Student: The target is the flagellar basal-body rod protein FlgB from Parvularcula: MLPNPSLLGLASAMARHAGHVHAVTADNVARADMRGAKAKEAARFGDALRGEPLQAKESRNPISLDSQLVRMAQNAGRHDAAITVWTKTLDLMRLAAGSPR

The starting design is a 71-residue minibinder: DLEEEIVRDARSLLRILINWAASDSDPESRYIITQAIVRLIRLVRRILRRFRRREDDDDDDDEEEEERRRR

A model of the two together, with the target as the first chain:
């Protein structure tokens, strides 16, 4: 259980998790036409908050290319959002400390 | 202007964090994100309170002093 990370720490976990999800979905897309390939599932965001290694786990489900492409597109937005949280939080913290930059 | 940027950034951050928490099925993760949202709101209110005081009045202490002298 992680007790209350900083806003910057949260943004870091978000970015790390989004990067992990991207890698997992990209791997599934690359394997989608291989016979017998099974979809890998990304680690949960809670693992990123706990600072644990993010490891994909192979499922028993075949790979749905369409589903993976949709997840990849949706996750691209989440990665950008994590970067936004990092940069804007830093700016706000500097303003709160009396450094207008 | 600066206040408009602060409000815009705060709304963007809140939207991101709320959506992230809403998509997460882990109660512990949602709780952590909710606490972060509370801290963000406190941070933004502190900044805006300082900015708006300067924008509305040059000096609140001067206003109190002026009032006493005028009656």

Where do they meet?

Tutor: Two binder helices cover a largely hydrophobic site. Helix 1 follows the target's helical stretch from R78 to L95 and also reaches M14. Helix 2 meets the target's N-terminal residues, F45, L49 and the patch around L92 and A96. All structures here are computed, and every verdict on binding is a prediction from the modeled interface, not a measurement.

Student: The first trial is S29N+L40N, both in helix 2. S29 grazes target F45, G46 and L49, while L40 rests against target L7. How does the pair change affinity?

Tutor: It probably lowers it sharply, and the model finds no reliable way to seat the binder. A polar amide may be a poor partner for target L7, but this trial cannot separate the mutations. The starting sequence remains the working design.

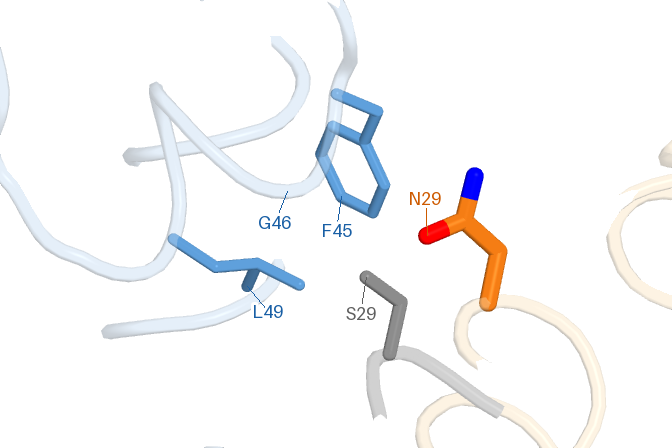
S29N beside target F45, G46 and L49, with the old side chain gray, the new one orange and target residues blue. Here and below, any dashes link polar atoms that lie close in one sampled model; a bond that most other predictions lack is treated as absent in the text.

Student: Next is I6A+L40V. I6, in helix 1, leans on target L95, and L40 on target L7. What does this do to binding?

Tutor: It strengthens predicted binding, and the variant becomes the working design. A6 only brushes target L92 and L95, V40 keeps target L7, and binder L13 and V44 now reach target L92. Smaller nonpolar side chains may let the helices settle closer, though neither mutation can be credited alone.

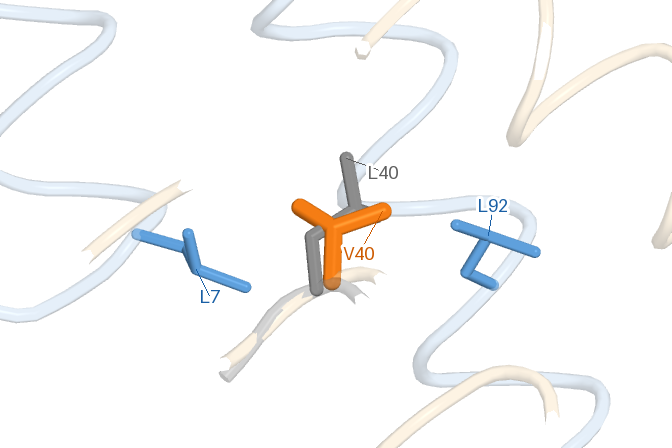
L40V with target L7 and L92.

Student: L17 in helix 1 contacts target M14, and V44 in helix 2 contacts target L92. What happens to binding in the L17M+V44L variant?

Tutor: It likely stays put, so the working design stands. M17 skims target L7, L10 and V85, and L44 has no consistent partner. Both old contacts fade at little cost, suggesting neither is essential.

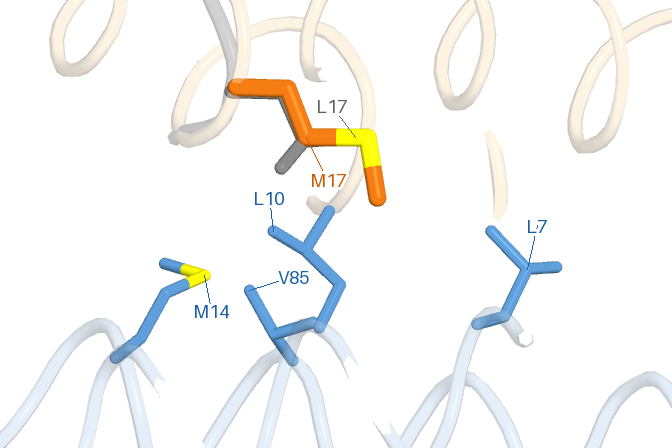
L17M among target L7, L10, M14 and V85.

Student: In helix 2, E28 touches target L2, and I32 lies against target L2, N4, P5 and L49. Does E28Q+I32Q make the association less stable?

Tutor: No, predicted stability is about the same, and neither mutation is kept. Q28 loses regular contact, while Q32 retains only target L49. The binder's hold on the target's N-terminal loop seems to contribute little.

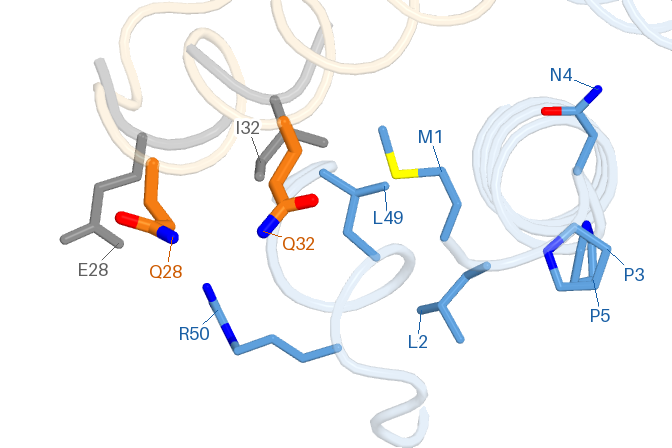
I32Q and E28Q near target residues M1 through P5, L49 and R50.

Student: V40 sits against target L7, and V44 against target L92. Is binding lost with V40W+V44W?

Tutor: Yes, predicted binding declines steeply, so the valines stay. W40 still meets target L7, but W44 finds no lasting contact, and binder R50 loses its hydrogen bond to the target A96 backbone. Two bulky rings plausibly displace helix 2, despite some new contacts elsewhere.

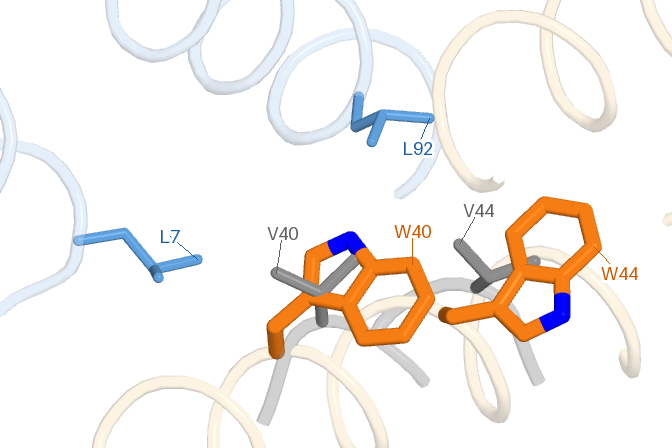
V40W and V44W with target L7 and L92.

Student: W20 in helix 1 nestles among target M14, F45 and R78, and D24 in the following loop brushes target F45. Should W20Y+D24N go into an affinity-maturation round?

Tutor: No, it seems to undermine binding severely, and the working design stands. Both new residues keep the old partners, so the contacts don't explain the drop. Tyrosine may fill the space less well than tryptophan, or the loop may need aspartate's charge.

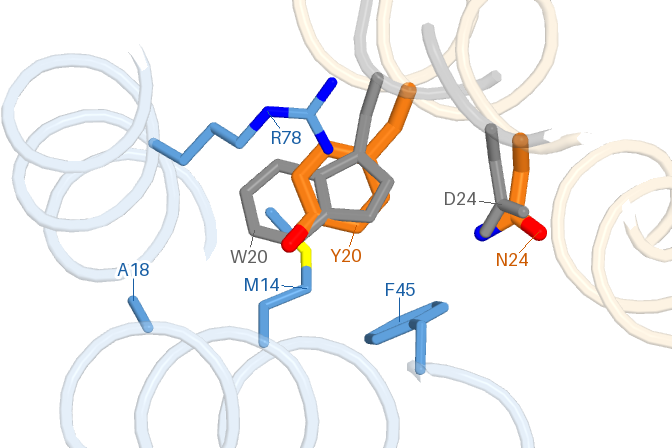
W20Y and D24N with target M14, A18, F45 and R78.

Student: In helix 1, binder L2 contacts target L95, and A10 just reaches target L92. How does L2P+A10I change affinity?

Tutor: It probably lowers it, so the pair is dropped. P2 makes only glancing contact with target L95. I10 engages target L92, but binder V44 loses it. Isoleucine may crowd that patch, while proline gives up leucine's hydrophobic reach.

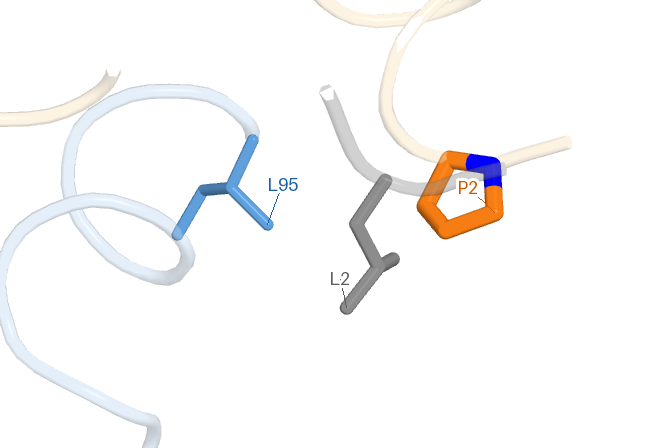
L2P beside target L95.

Student: I32 meets target L2, N4, P5 and L49. Binder R50, far along helix 2, hydrogen-bonds to the backbone of target A96 and A97. What does I32V+R50L do to binding?

Tutor: Nothing notable; predicted binding holds steady, and the working design is unchanged. V32 keeps only target L49, and L50 rests on target A96. The hydrogen bonds look dispensable, or nonpolar contact makes up for them.

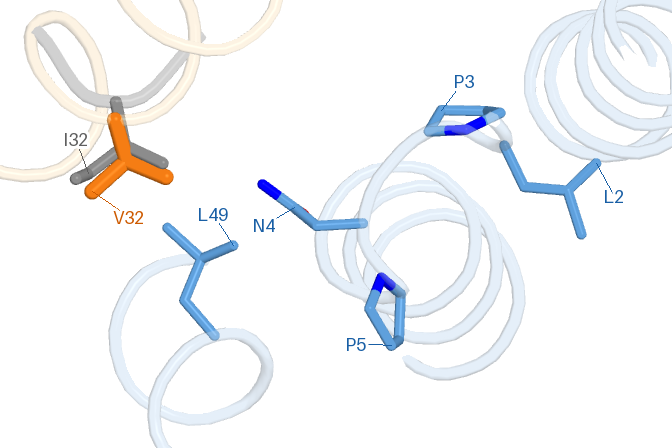
I32V near target L2, P3, N4, P5 and L49.

Student: In helix 1, D9 forms a salt bridge with target K88, touches L92 and lies near the like-charged D91. I16 covers target A81, T84 and V85. What happens to binding with D9A+I16V?

Tutor: It likely stays put, and neither is adopted. A9 still touches target K88 and L92, and V16 keeps its partners. Losing the salt bridge may be offset by less repulsion from target D91 and a new bridge between binder E5 and target R94.

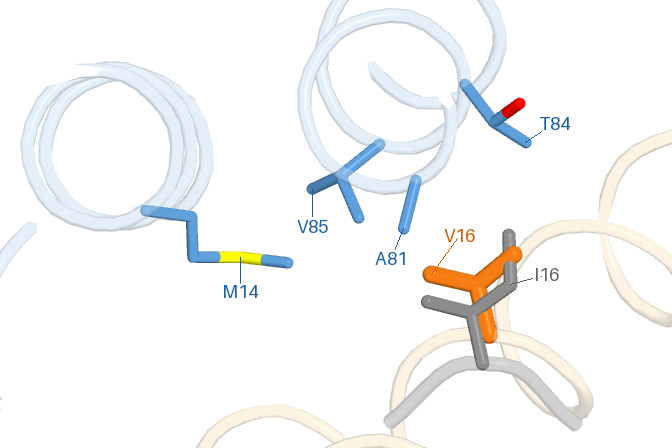
I16V with target M14, A81, T84 and V85.

Student: D9 pairs with target K88, and S29 lightly touches target L2, F45, G46 and L49. Does D9E+S29L make the association less stable?

Tutor: Yes, it is predicted to become less stable, so both are discarded. E9 keeps the salt bridge but now presses against negative target D91, and L29 meets target F45. Binder L13 loses target L92, and binder S23 loses its hydrogen bond to target R78. Either longer side chain could be nudging helix 1 out of place.

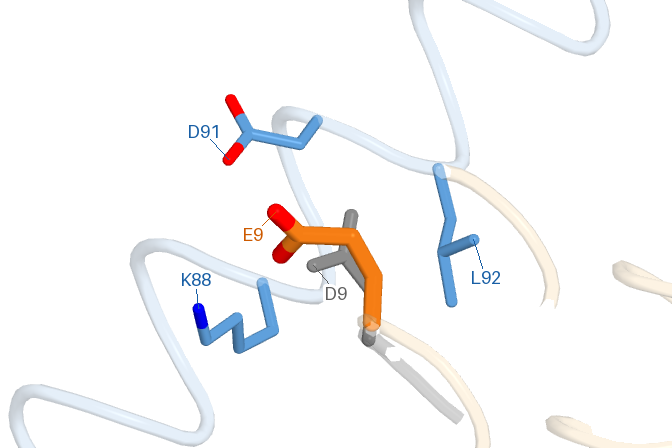
D9E with target K88, D91 and L92.

Student: L13 in helix 1 lies against target V85, K88 and L92, and V44 also contacts target L92. Is binding lost with L13I+V44T?

Tutor: No, the prediction is a gain, and this becomes the working design. I13 keeps the same partners, while T44 only grazes target L92. Isoleucine's branching may fit that surface better, or threonine may suit the interface's edge, but the contacts don't settle it.

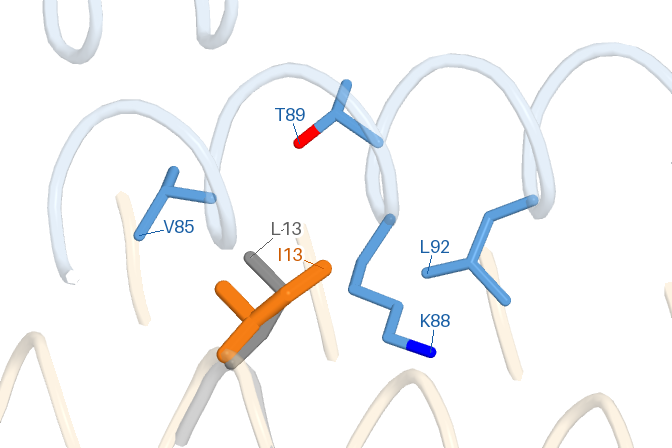
L13I with target V85, K88, T89 and L92.

Student: I32 now touches target N4, P5 and L49, and I47 in helix 2 covers target L92, L95 and A96. Should I32M+I47V go into affinity maturation?

Tutor: It's optional; binding seems unaffected, and the isoleucines stay. M32 reaches target L2, P5 and L49, and V47 keeps the same partners. Valine is apparently large enough for this hydrophobic patch.

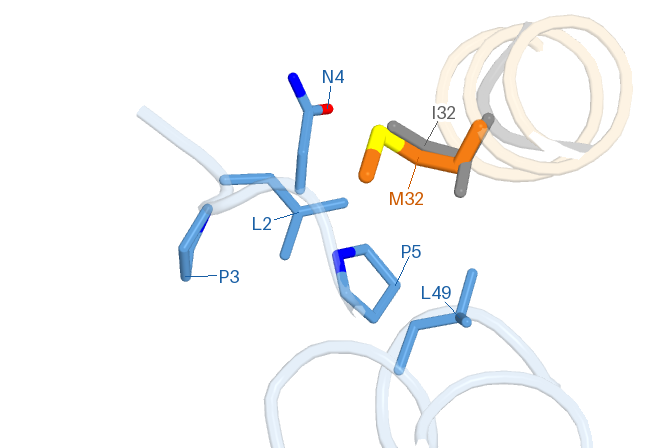
I32M near target L2, P3, N4, P5 and L49.

Student: A6 skims target L92 and L95, and S29 skims target L2, F45, G46 and L49. How does A6V+S29N change affinity?

Tutor: It probably leaves it unchanged, so neither is carried forward. V6 stays peripheral, and N29 settles against target L49. Since asparagine is tolerated here, L40N is the likelier cause of the first trial's collapse, although the background differs.

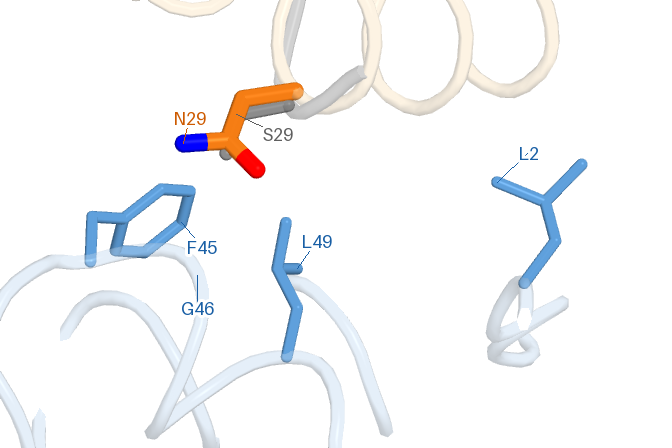
S29N with target L2, F45, G46 and L49.

Student: S23 in helix 1 hydrogen-bonds to target R78, and A36 in helix 2 just reaches target L7 and L10. What does S23N+A36V do to binding?

Tutor: Predicted binding holds steady, as does the working design. N23 loses the hydrogen bond, while V36 makes firmer contact with both target leucines. The effects may cancel, or both may be small.

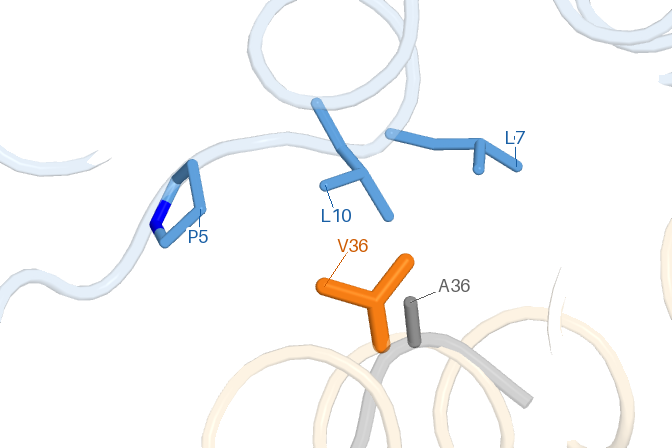
A36V with target P5, L7 and L10.

Student: E5 in helix 1 brushes target L95, and I47 covers target L92, L95 and A96. What happens to binding in the E5I+I47L variant?

Tutor: It likely stays put, and the pair is set aside. I5 remains marginal, and L47 holds target L95 and A96 but not L92. Position 5 is probably too peripheral for added hydrophobicity to help.

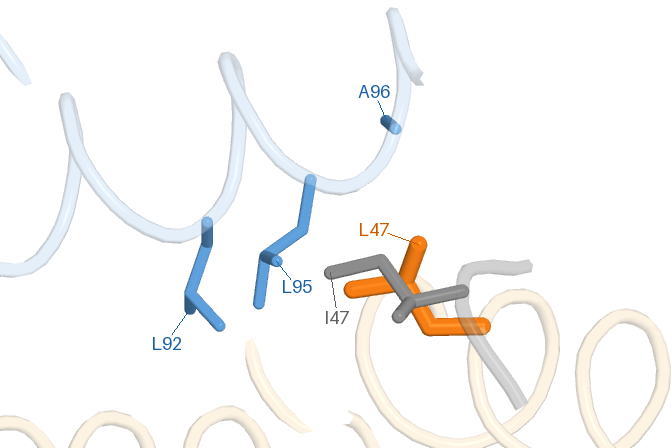
I47L with target L92, L95 and A96.

Student: I47 sits on that same patch, and binder R50 hydrogen-bonds to the target A96 backbone. Does I47L+R50E make the association less stable?

Tutor: No, modeled stability is about the same, and neither is kept. L47 again holds target L95 and A96, while E50 has no persistent contact. With even a charge reversal tolerated, the arginine's hydrogen bond appears minor.

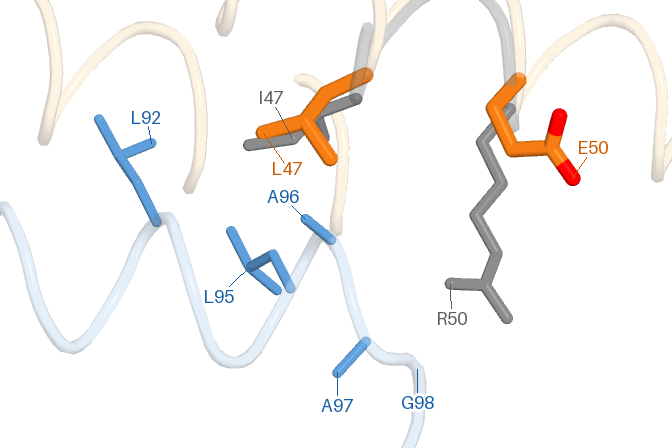
I47L and R50E near target L92, L95, A96, A97 and G98.

Student: E28 touches target L2, and S29 grazes target L2, F45, G46 and L49. Is binding lost with E28R+S29A?

Tutor: No, it's predicted to be preserved, and the working design stands. R28 still meets target L2, and A29 stays in light contact. Position 28 has accepted negative, neutral and positive side chains, so its charge seems unimportant.

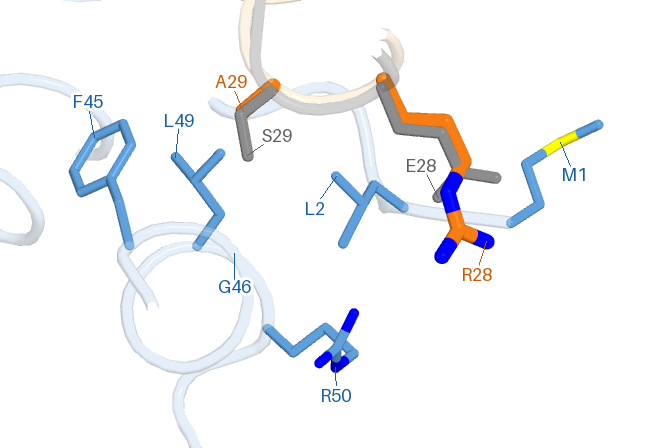
S29A and E28R near target M1, L2, F45, G46, L49 and R50.

Student: I32 contacts target N4, P5 and L49. R39, also in helix 2, hydrogen-bonds to the target P5 backbone and leans on target L7. Should I32T+R39M go into affinity maturation?

Tutor: It's optional, since binding seems unaffected, and neither is adopted. T32 keeps target L49, and M39 keeps target L7 without the hydrogen bond. Again, the target's N-terminal loop seems to matter little.

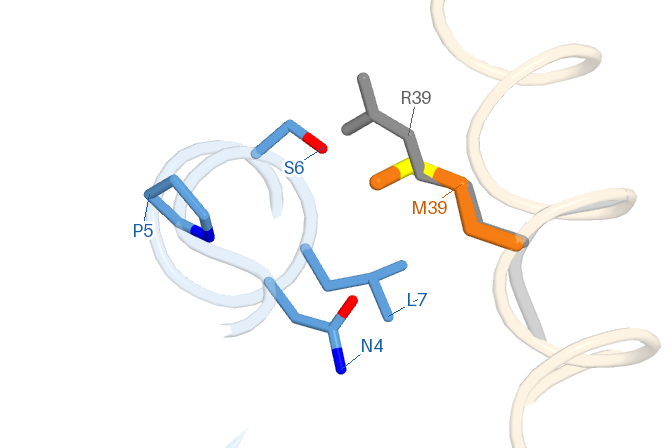
R39M with target N4, P5, S6 and L7.

Student: Which design is best overall?

Tutor: The one carrying I6A+L13I+L40V+V44T, which has a confidently modeled interface and is predicted to bind better than the start: DLEEEAVRDARSILRILINWAASDSDPESRYIITQAIVRVIRLTRRILRRFRRREDDDDDDDEEEEERRRR

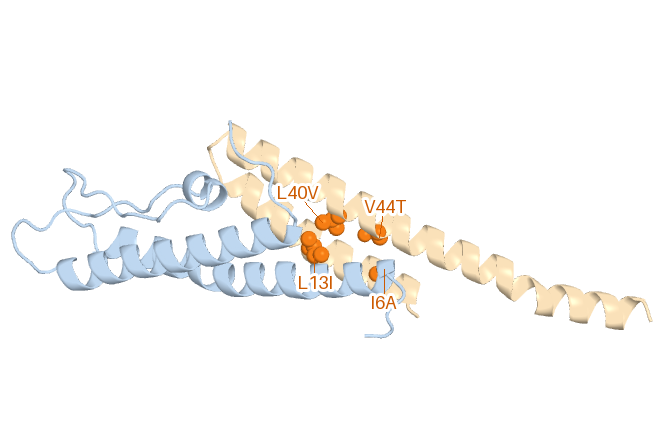
The final complex, with the target pale blue, the binder pale orange and side chains that differ from the start as orange spheres.

Student: So what does this target want from a binder?

Tutor: The predictions favor hydrophobic contact from side chains of moderate size. On helix 1, I13 and isoleucine or valine at 16 cover the target surface from A81 to L92, and position 6 can be small. The large aromatic W20 spans target M14, F45 and R78, and is best kept along with binder D24.

On helix 2, they favor a compact nonpolar residue such as valine at 40 against target L7, and threonine at 44. L43 and an aliphatic residue at 47 cover the patch formed by target L92, L95 and A96. Binder positions 28, 32 and 50 are permissive, and no single salt bridge or hydrogen bond tested looks essential.

The predictions disfavor asparagine at 40, paired tryptophans at 40 and 44, and the combinations W20Y+D24N, L2P+A10I and D9E+S29L. Because every mutation comes with a partner, the share of each remains an inference.